Side-chain replacements in a minibinder for an abasic site processing protein

The target is the abasic site processing protein from Pseudomonadota.

Target sequence: MCGRDTLFATWAQVRAFSQPLPVLTPEAEPEPTWNRAPTQRGWAIVAHEDGGEAHEMRWGLLPPWAKDTKLAYSTINARLESVAEKPAFRSAWKQRRALIPSTGYYEWMQLDAKTKQPHFIHLDGAPVMFYAGLWERRSDDADNELLTYSVITRAADQTVETVHDRMPLILPPTVFADWLHGTADEAMEIAQSVPSAPLVFHKVDRAVGNVRNHGPELIEPLVQ

Starting binder: NSPEELIDDLFEFMEDMLERLSGSKLLAKELKKVYDEFKNIVEGGKLKGYTKEEIAEVLSNLMKKFYDKYLDELLDYLYNIQ

Computed backbone of the complex, before any changes:
């Protein structure tokens, strides 16, 4: 399950690698992270005019029918195979798709019954990639805006399956406008037809398993 | 979009949560108790005539028992993979 990632790109990099989609971004750079976990904040690019706009959101989509914000712990991912039908996701699938910028993610390879080895997985040849995502806008009890997102996942391709059986649905820039602005049927056609992203991976230190650990050393290759 | 459909959707949601927590015997066991309690309420006919809003509130109240006791363990599970 894709539940840990990084974002240490600048907005200039995000805009450059989202071309030709024009993306409005905040003046302040995103706070860099090498160990983002569910319930923490990330960024989602949503439909805005004929382009996109970046908004900070909590990772863990709050379904429109939910009464308790804690119900979002199982909605950090949405499986493509069922997303259009699942009650947590079907409204967002129709109307609130997103692009989630990420510099890479971690997955734990099961080595034996008790041992898992984390790997950092990222695009070869590009500093940032974009997950297909979903978002929701709600109000909290104090009438404050609450924005939440989920990452759409799919079955791992031949590269990633050596590490884990699921991967994020990664979209190429050529489909961003149609993904954000198209119909639900067009979005499903896109999701089912996109080519495999050129991902590479390497082992990292188990320190990343503890979310209190931070910093760029977390993505350094484990030598042994 | 009926109350009965919402009940099915809520069971499906809890089953997805149980799968998410399958790596923790404690959390899975304790969430299963909430699942079983909700199931007993539904099978006992206690939600007959309830609106969708009232049904969602029943589950939310049951989940509060789990969160009040195990929120720290849940957050630790999400943050500490070793």

Every structure and outcome here is a prediction, with no affinity measurement behind it.

How does p.Ser60Arg + p.Tyr79Val, in binder helix 3, compare with the starting design? It ranks lower, so the start remains the incumbent. Ser60 only grazes target Lys67 and Asp68, while Tyr79 rests against target Ala37 and Val211 and hydrogen-bonds to Arg4, Pro38 and Thr39. The mutant cannot be placed reliably, leaving its contacts unknown.

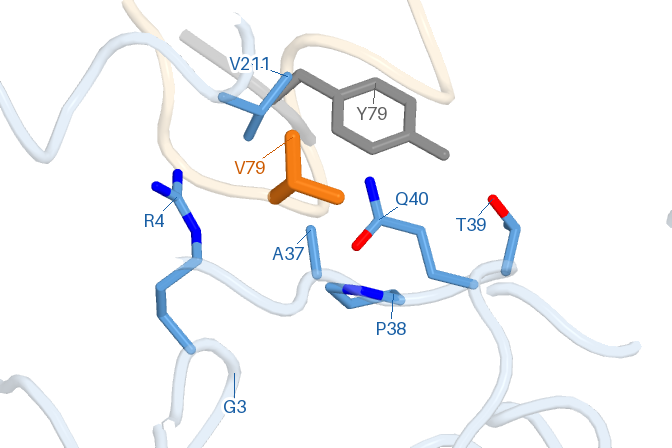
The p.Tyr79Val replacement is overlaid on the earlier pose, old side chain gray and new orange, with target residues including Pro38 and Thr39 in blue. Throughout, dashed lines are the polar contacts of just the one model drawn; a bond that most other predictions lack is treated as absent in the text.

What does p.Tyr79Val do alone? It ranks level with the incumbent, which stays. Val79 keeps none of tyrosine's contacts, but binder Phe13 gains target Thr75 and Ala88. This implicates Arg60 in the previous drop, perhaps because a long cation fits poorly beside target Lys67.

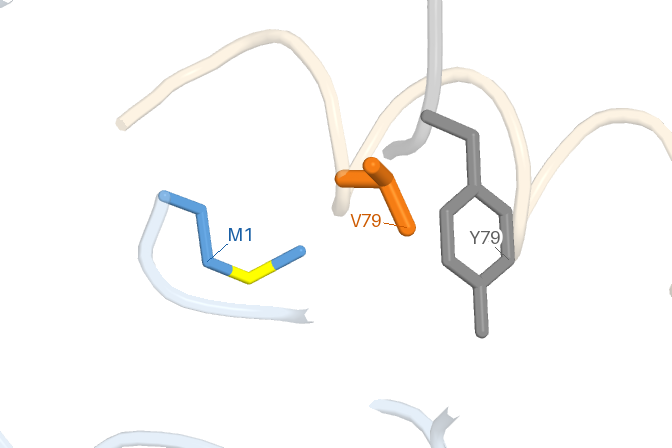
The p.Tyr79Val replacement appears with target Met1, the old binder overlaid on the new pose.

Where does p.Leu75Val + p.Tyr79Leu, also in helix 3, rank? About even, and it is set aside. Val75 still touches target Tyr73, and Leu79 meets target Pro38. The pose shifts, adding contacts with target Asp68 and Lys70 but breaking binder Glu12's salt bridge to target Lys86, changes that may cancel.

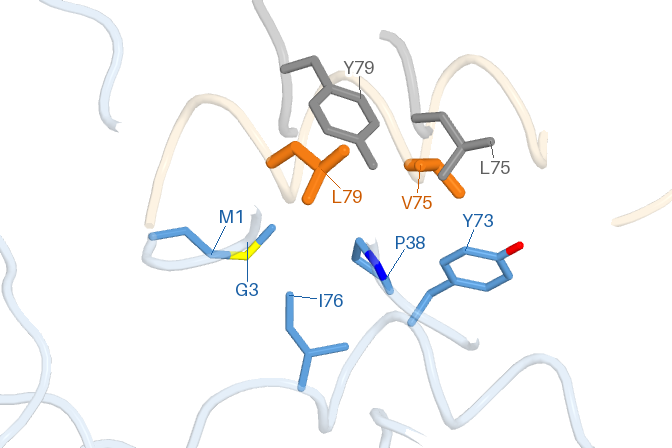
Target Pro38 and Tyr73 accompany p.Leu75Val + p.Tyr79Leu, with the old binder overlaid on the new pose.

What follows from p.Asp9Lys + p.Phe13Gln in helix 1? The mutant underperforms in silico. Asp9 pairs with target Arg90, and Phe13 lies against target Trp65 and Leu71. No dependable pose emerges; charge reversal and loss of the nonpolar ring are both plausible causes.

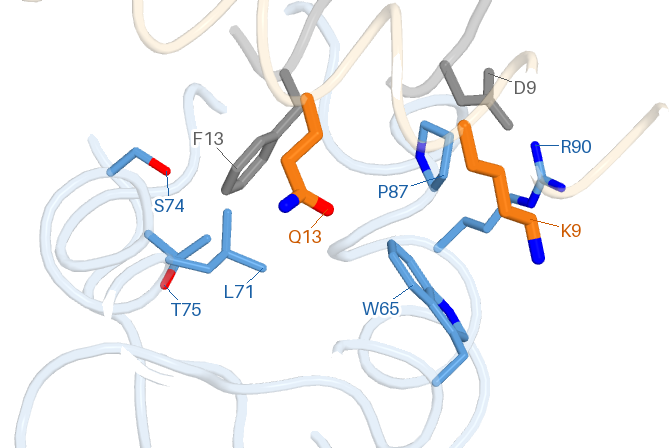
The p.Asp9Lys + p.Phe13Gln replacements are shown with target Trp65, Leu71 and Arg90.

How does p.Tyr67Leu + p.Ile81Leu fare? It roughly ties and is not kept. In helix 3, Leu67 loses tyrosine's hydrogen bond to the target Lys70 backbone but contacts target Asp68, Lys70 and Leu71. In the binder's terminal loop, residue 81 trades target Trp108 and Gly209 for Pro38, so the new packing may compensate for the old.

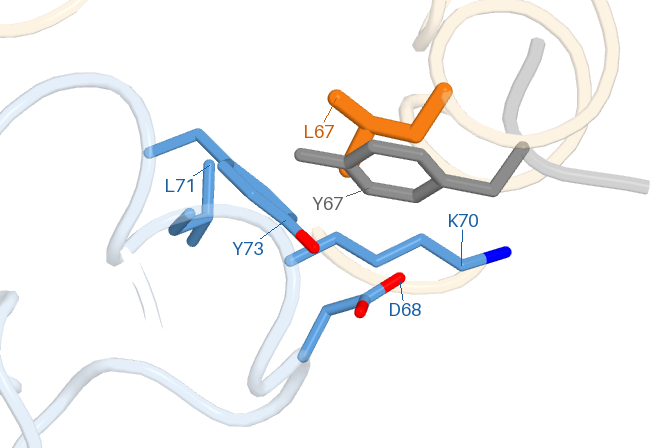
The p.Tyr67Leu replacement sits among target Asp68, Lys70, Leu71 and Tyr73.

Does p.Leu78Arg in helix 3 move the ranking? Not appreciably, and leucine stays. Leu78 leans on target Tyr73, whereas the longer arginine reaches target Met1, apparently an even exchange.

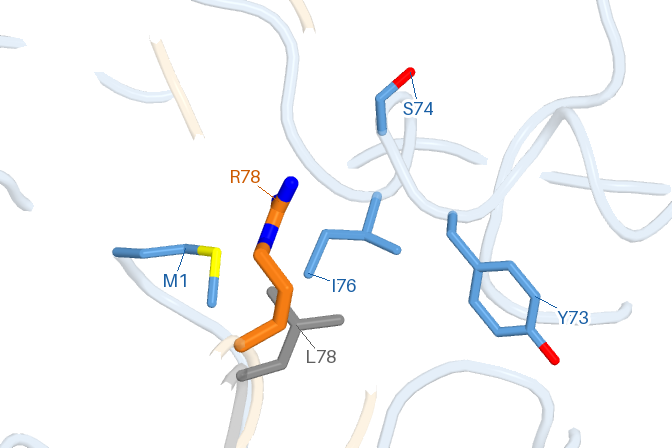
Target Met1 and Tyr73 are drawn with p.Leu78Arg, the old binder overlaid on the new pose.

What about p.Asp9His + p.Ile81Tyr? This mutant ranks lower. Histidine removes the negative charge facing target Arg90, and tyrosine adds bulk where Ile81 meets target Trp108. Its placement is too uncertain to explain the drop, though Asp9 is again a suspect.

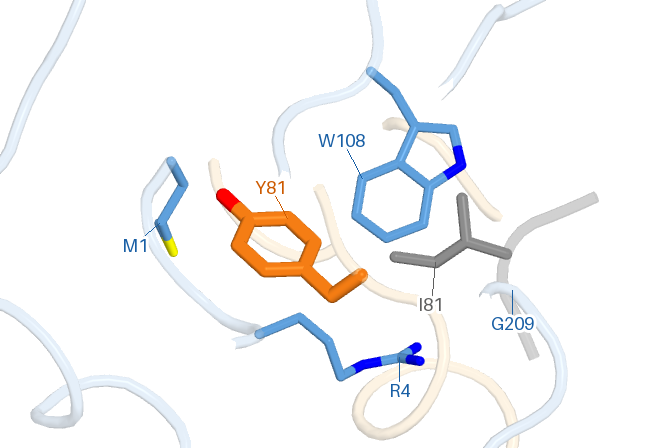
The p.Ile81Tyr replacement is overlaid on the earlier pose beside target Trp108 and Gly209.

How does p.Glu12Asp + p.Ile81Asp compare? It ranks about the same, leaving the incumbent in place. In helix 1, the shorter Asp12 preserves the salt bridge to target Lys86. Asp81 gives up target Trp108 and Gly209 and merely brushes Met1, suggesting that those loop contacts matter little.

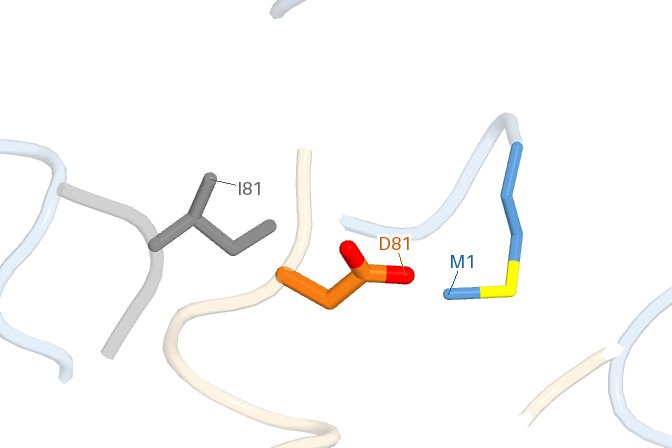
The p.Ile81Asp replacement appears near target Met1, the old binder overlaid on the new pose.

What happens with p.Arg20Phe in helix 1? It ranks far higher and becomes the incumbent. Arg20 contacts target Met1; Phe20 keeps that contact and adds target Ser74. Binder Phe13, Ile81 and Gln82 also gain target Ala88, Met1 and Lys116, respectively. This single replacement owns the improvement, probably because a rigid nonpolar ring covers the patch better than a flexible cation that is costly to bury.

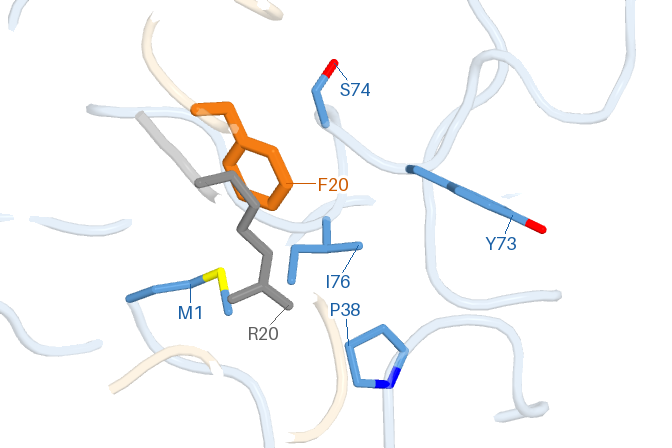
The p.Arg20Phe replacement is shown with target Met1, Tyr73, Ser74 and Ile76.

Does p.Gln82Asn, at the binder's C terminus, make a difference? The ranking hardly moves, so Gln82 stays. The backbone hydrogen bond to target Lys116 survives, as it needs no particular side chain. Asn82 adds target Trp108, while some contacts with target Lys70 and Leu71 lapse elsewhere.

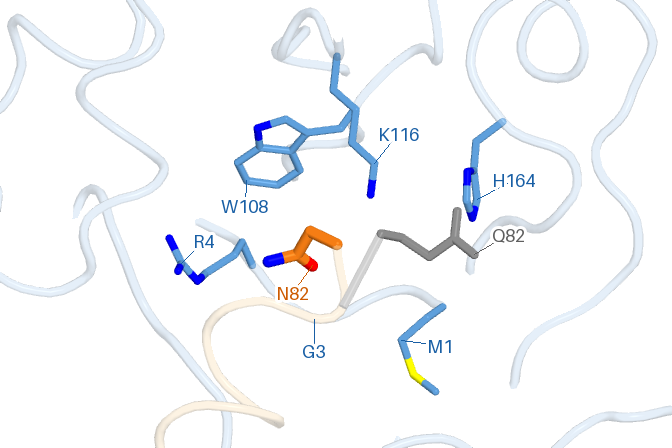
Target Trp108 and Lys116 are drawn beside p.Gln82Asn.

Where does p.Asp9Asn + p.Leu10Ile land? It ranks far lower. In helix 1, residue 10 still touches target Trp65, and residue 9 target Pro87, but the salt bridge to target Arg90 becomes a hydrogen bond. Losing that charge may be costly even though binder Glu5 now pairs with Arg90. Isoleucine, whose branching suits helices less well, could share the blame.

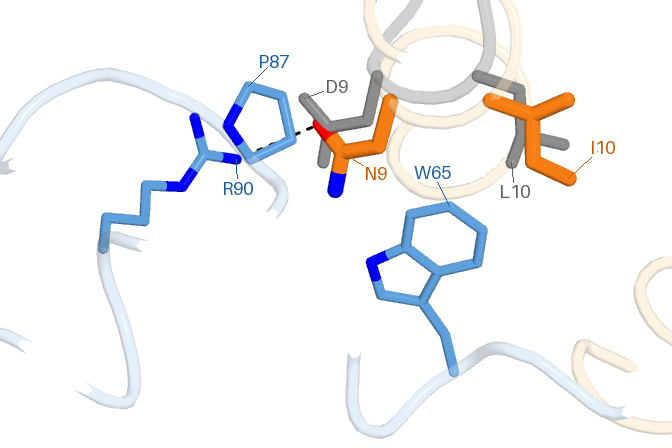
The p.Asp9Asn + p.Leu10Ile replacements appear with target Trp65, Pro87 and Arg90.

What does p.Tyr67Leu + p.Leu71Glu do in helix 3? It outperforms the incumbent in silico, and both replacements carry forward. Leu67 retains target Asp68, Lys70 and Leu71 without tyrosine's hydrogen bond. Glu71 leaves target Tyr73 but stays against Lys70, where an acid plausibly suits the positive charge. Binder Asp68 gains a salt bridge to that lysine, despite approaching the target's own Asp68, and binder Leu78 gains target Ile76. Neither replacement can be credited alone.

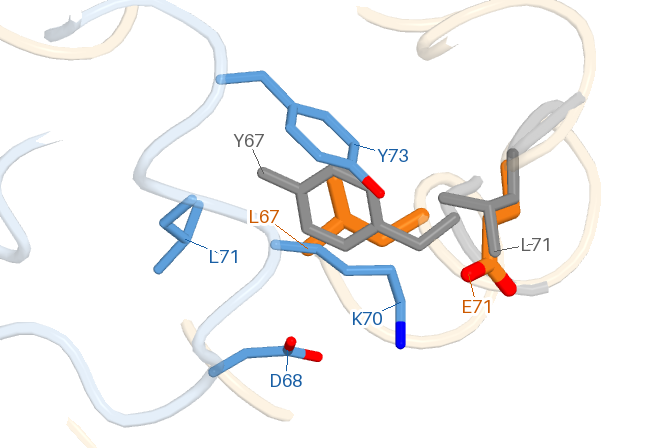
The p.Tyr67Leu + p.Leu71Glu replacements are drawn with target Asp68, Lys70, Leu71 and Tyr73.

How does p.Gln82Ser fare? It ranks alongside the incumbent and is not adopted. Serine keeps target Trp108 but loses the backbone hydrogen bond to target Lys116, which therefore seems dispensable.

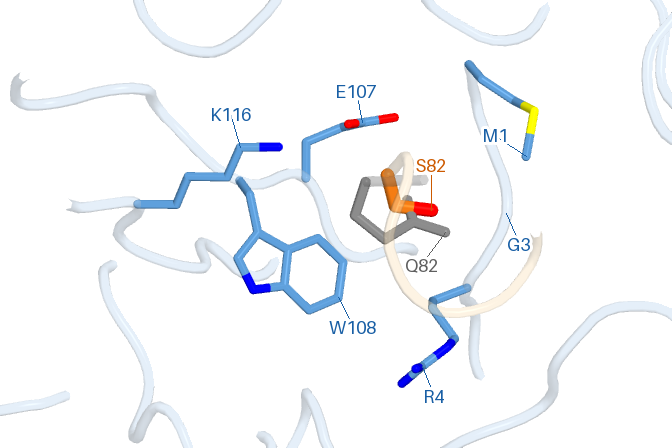
The p.Gln82Ser replacement is shown near target Trp108 and Lys116.

And p.Gln82Asn on this incumbent? The ranking is essentially unchanged, and glutamine remains. Both amides touch target Trp108 and keep the backbone bond to target Lys116, so side-chain length appears unimportant here.

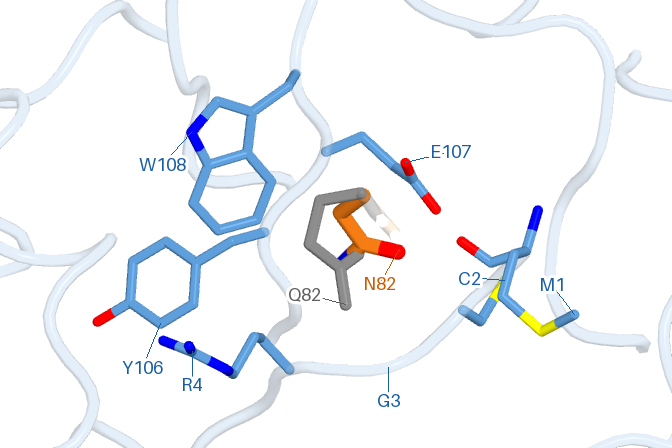
Target Met1, Glu107 and Trp108 accompany p.Gln82Asn.

What comes of p.Leu21Tyr + p.Leu59Phe, in helices 1 and 3? The mutant ranks higher and takes over as incumbent. Neither leucine touches the target consistently, whereas Tyr21 reaches target Ser74 and Phe59 reaches target Leu71. Binder Met17 moves from target Ser74 to Leu71, binder Phe13 gains target Thr75, and binder Phe20 loses target Tyr73. The larger rings probably fill space that the leucines leave open, though their separate contributions are unknown.

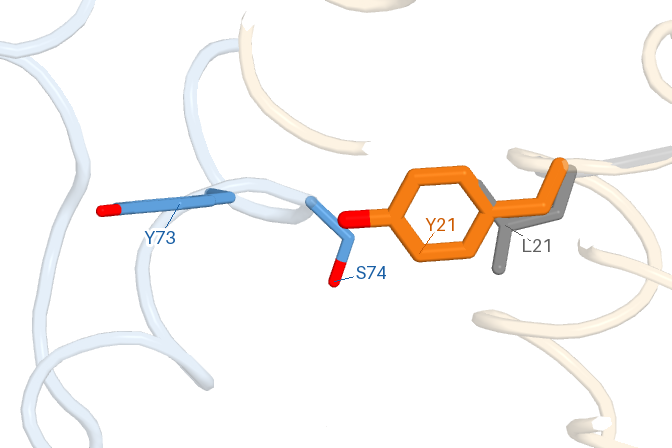
The p.Leu21Tyr replacement appears beside target Tyr73 and Ser74.

How does p.Leu78Gln + p.Gln82Asp compare? It underperforms in silico. Leu78 nestles among target Pro38, Tyr73 and Ile76; glutamine loses Ile76 while adding a hydrogen bond to the Tyr73 backbone. Residue 82 only skims the target in either form. A polar group in a nonpolar patch is a likely cost, but the new terminal charge may contribute.

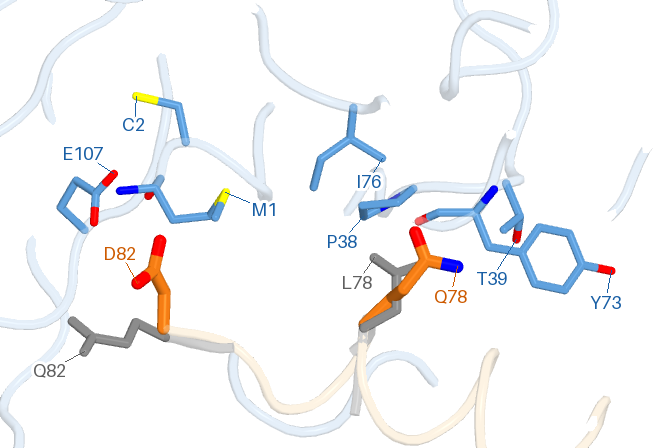
The p.Leu78Gln + p.Gln82Asp replacements are shown with target Met1, Pro38, Tyr73 and Ile76.

What does p.Leu78Phe do? It ranks lower. The ring keeps leucine's partners and adds target Met1. Elsewhere, despite some gains, binder Phe13 loses target Leu71, binder Tyr21 loses target Ser74, and binder Tyr79 loses its backbone bond to target Arg4. The extra bulk may unsettle the wider fit.

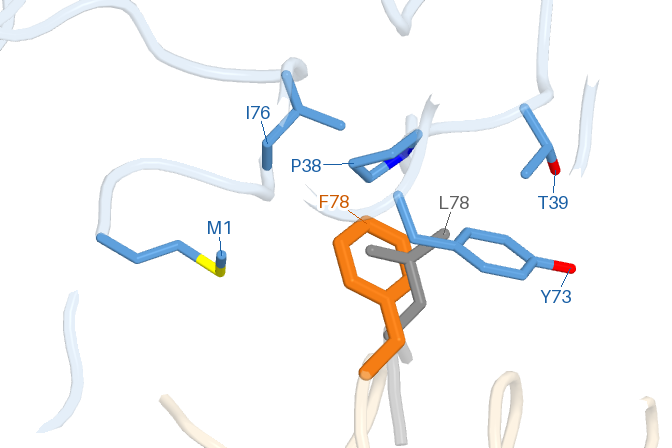
Target Met1, Pro38, Tyr73 and Ile76 are drawn around p.Leu78Phe.

Where does p.Glu12Asp + p.Tyr21Glu, in helix 1, rank? Lower than the incumbent. Asp12 keeps target Lys86 and Pro87, but Glu21 loses target Ser74 and finds no lasting partner. Some packing on target Leu71 and Tyr73 also disappears, although binder Glu71 gains a salt bridge to target Lys70. Since an earlier mutant tolerates Asp12, losing the ring is the likelier cause.

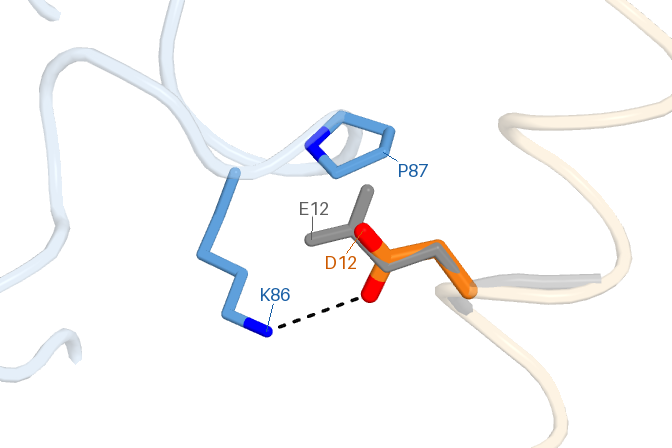
The p.Glu12Asp replacement appears with target Lys86 and Pro87.

The best design overall carries p.Arg20Phe + p.Leu21Tyr + p.Leu59Phe + p.Tyr67Leu + p.Leu71Glu. It ranks far higher than the start, and its interface is predicted with confidence.

Its sequence: NSPEELIDDLFEFMEDMLEFYSGSKLLAKELKKVYDEFKNIVEGGKLKGYTKEEIAEVFSNLMKKFLDKYEDELLDYLYNIQ

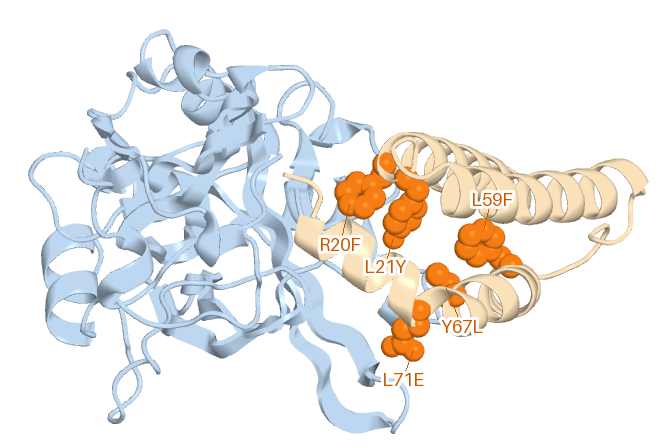
The whole complex shows the target in pale blue and the binder in pale orange, with side chains that differ from the start as orange spheres.

The predictions favor a binder that covers target Trp65, Leu71, Ser74 and Met1 with aromatic side chains. Binder Phe20 has the clearest support; Phe13, Tyr21 and Phe59 are supported only by paired replacements. Leucine suits binder position 67, beside target Lys70 and Leu71, and position 78, among target Pro38, Tyr73 and Ile76. Around this core they favor binder acids facing target bases: Asp9 at Arg90, either acid at position 12 at Lys86, and Asp68 and Glu71 at Lys70.

Binder positions 79, 81 and 82 tolerate several replacements. The predictions argue against phenylalanine at 78 and, less directly, against removing the charge at 9, replacing the rings at 13 or 21 with flexible polar side chains, or placing arginine at 60 or glutamine at 78.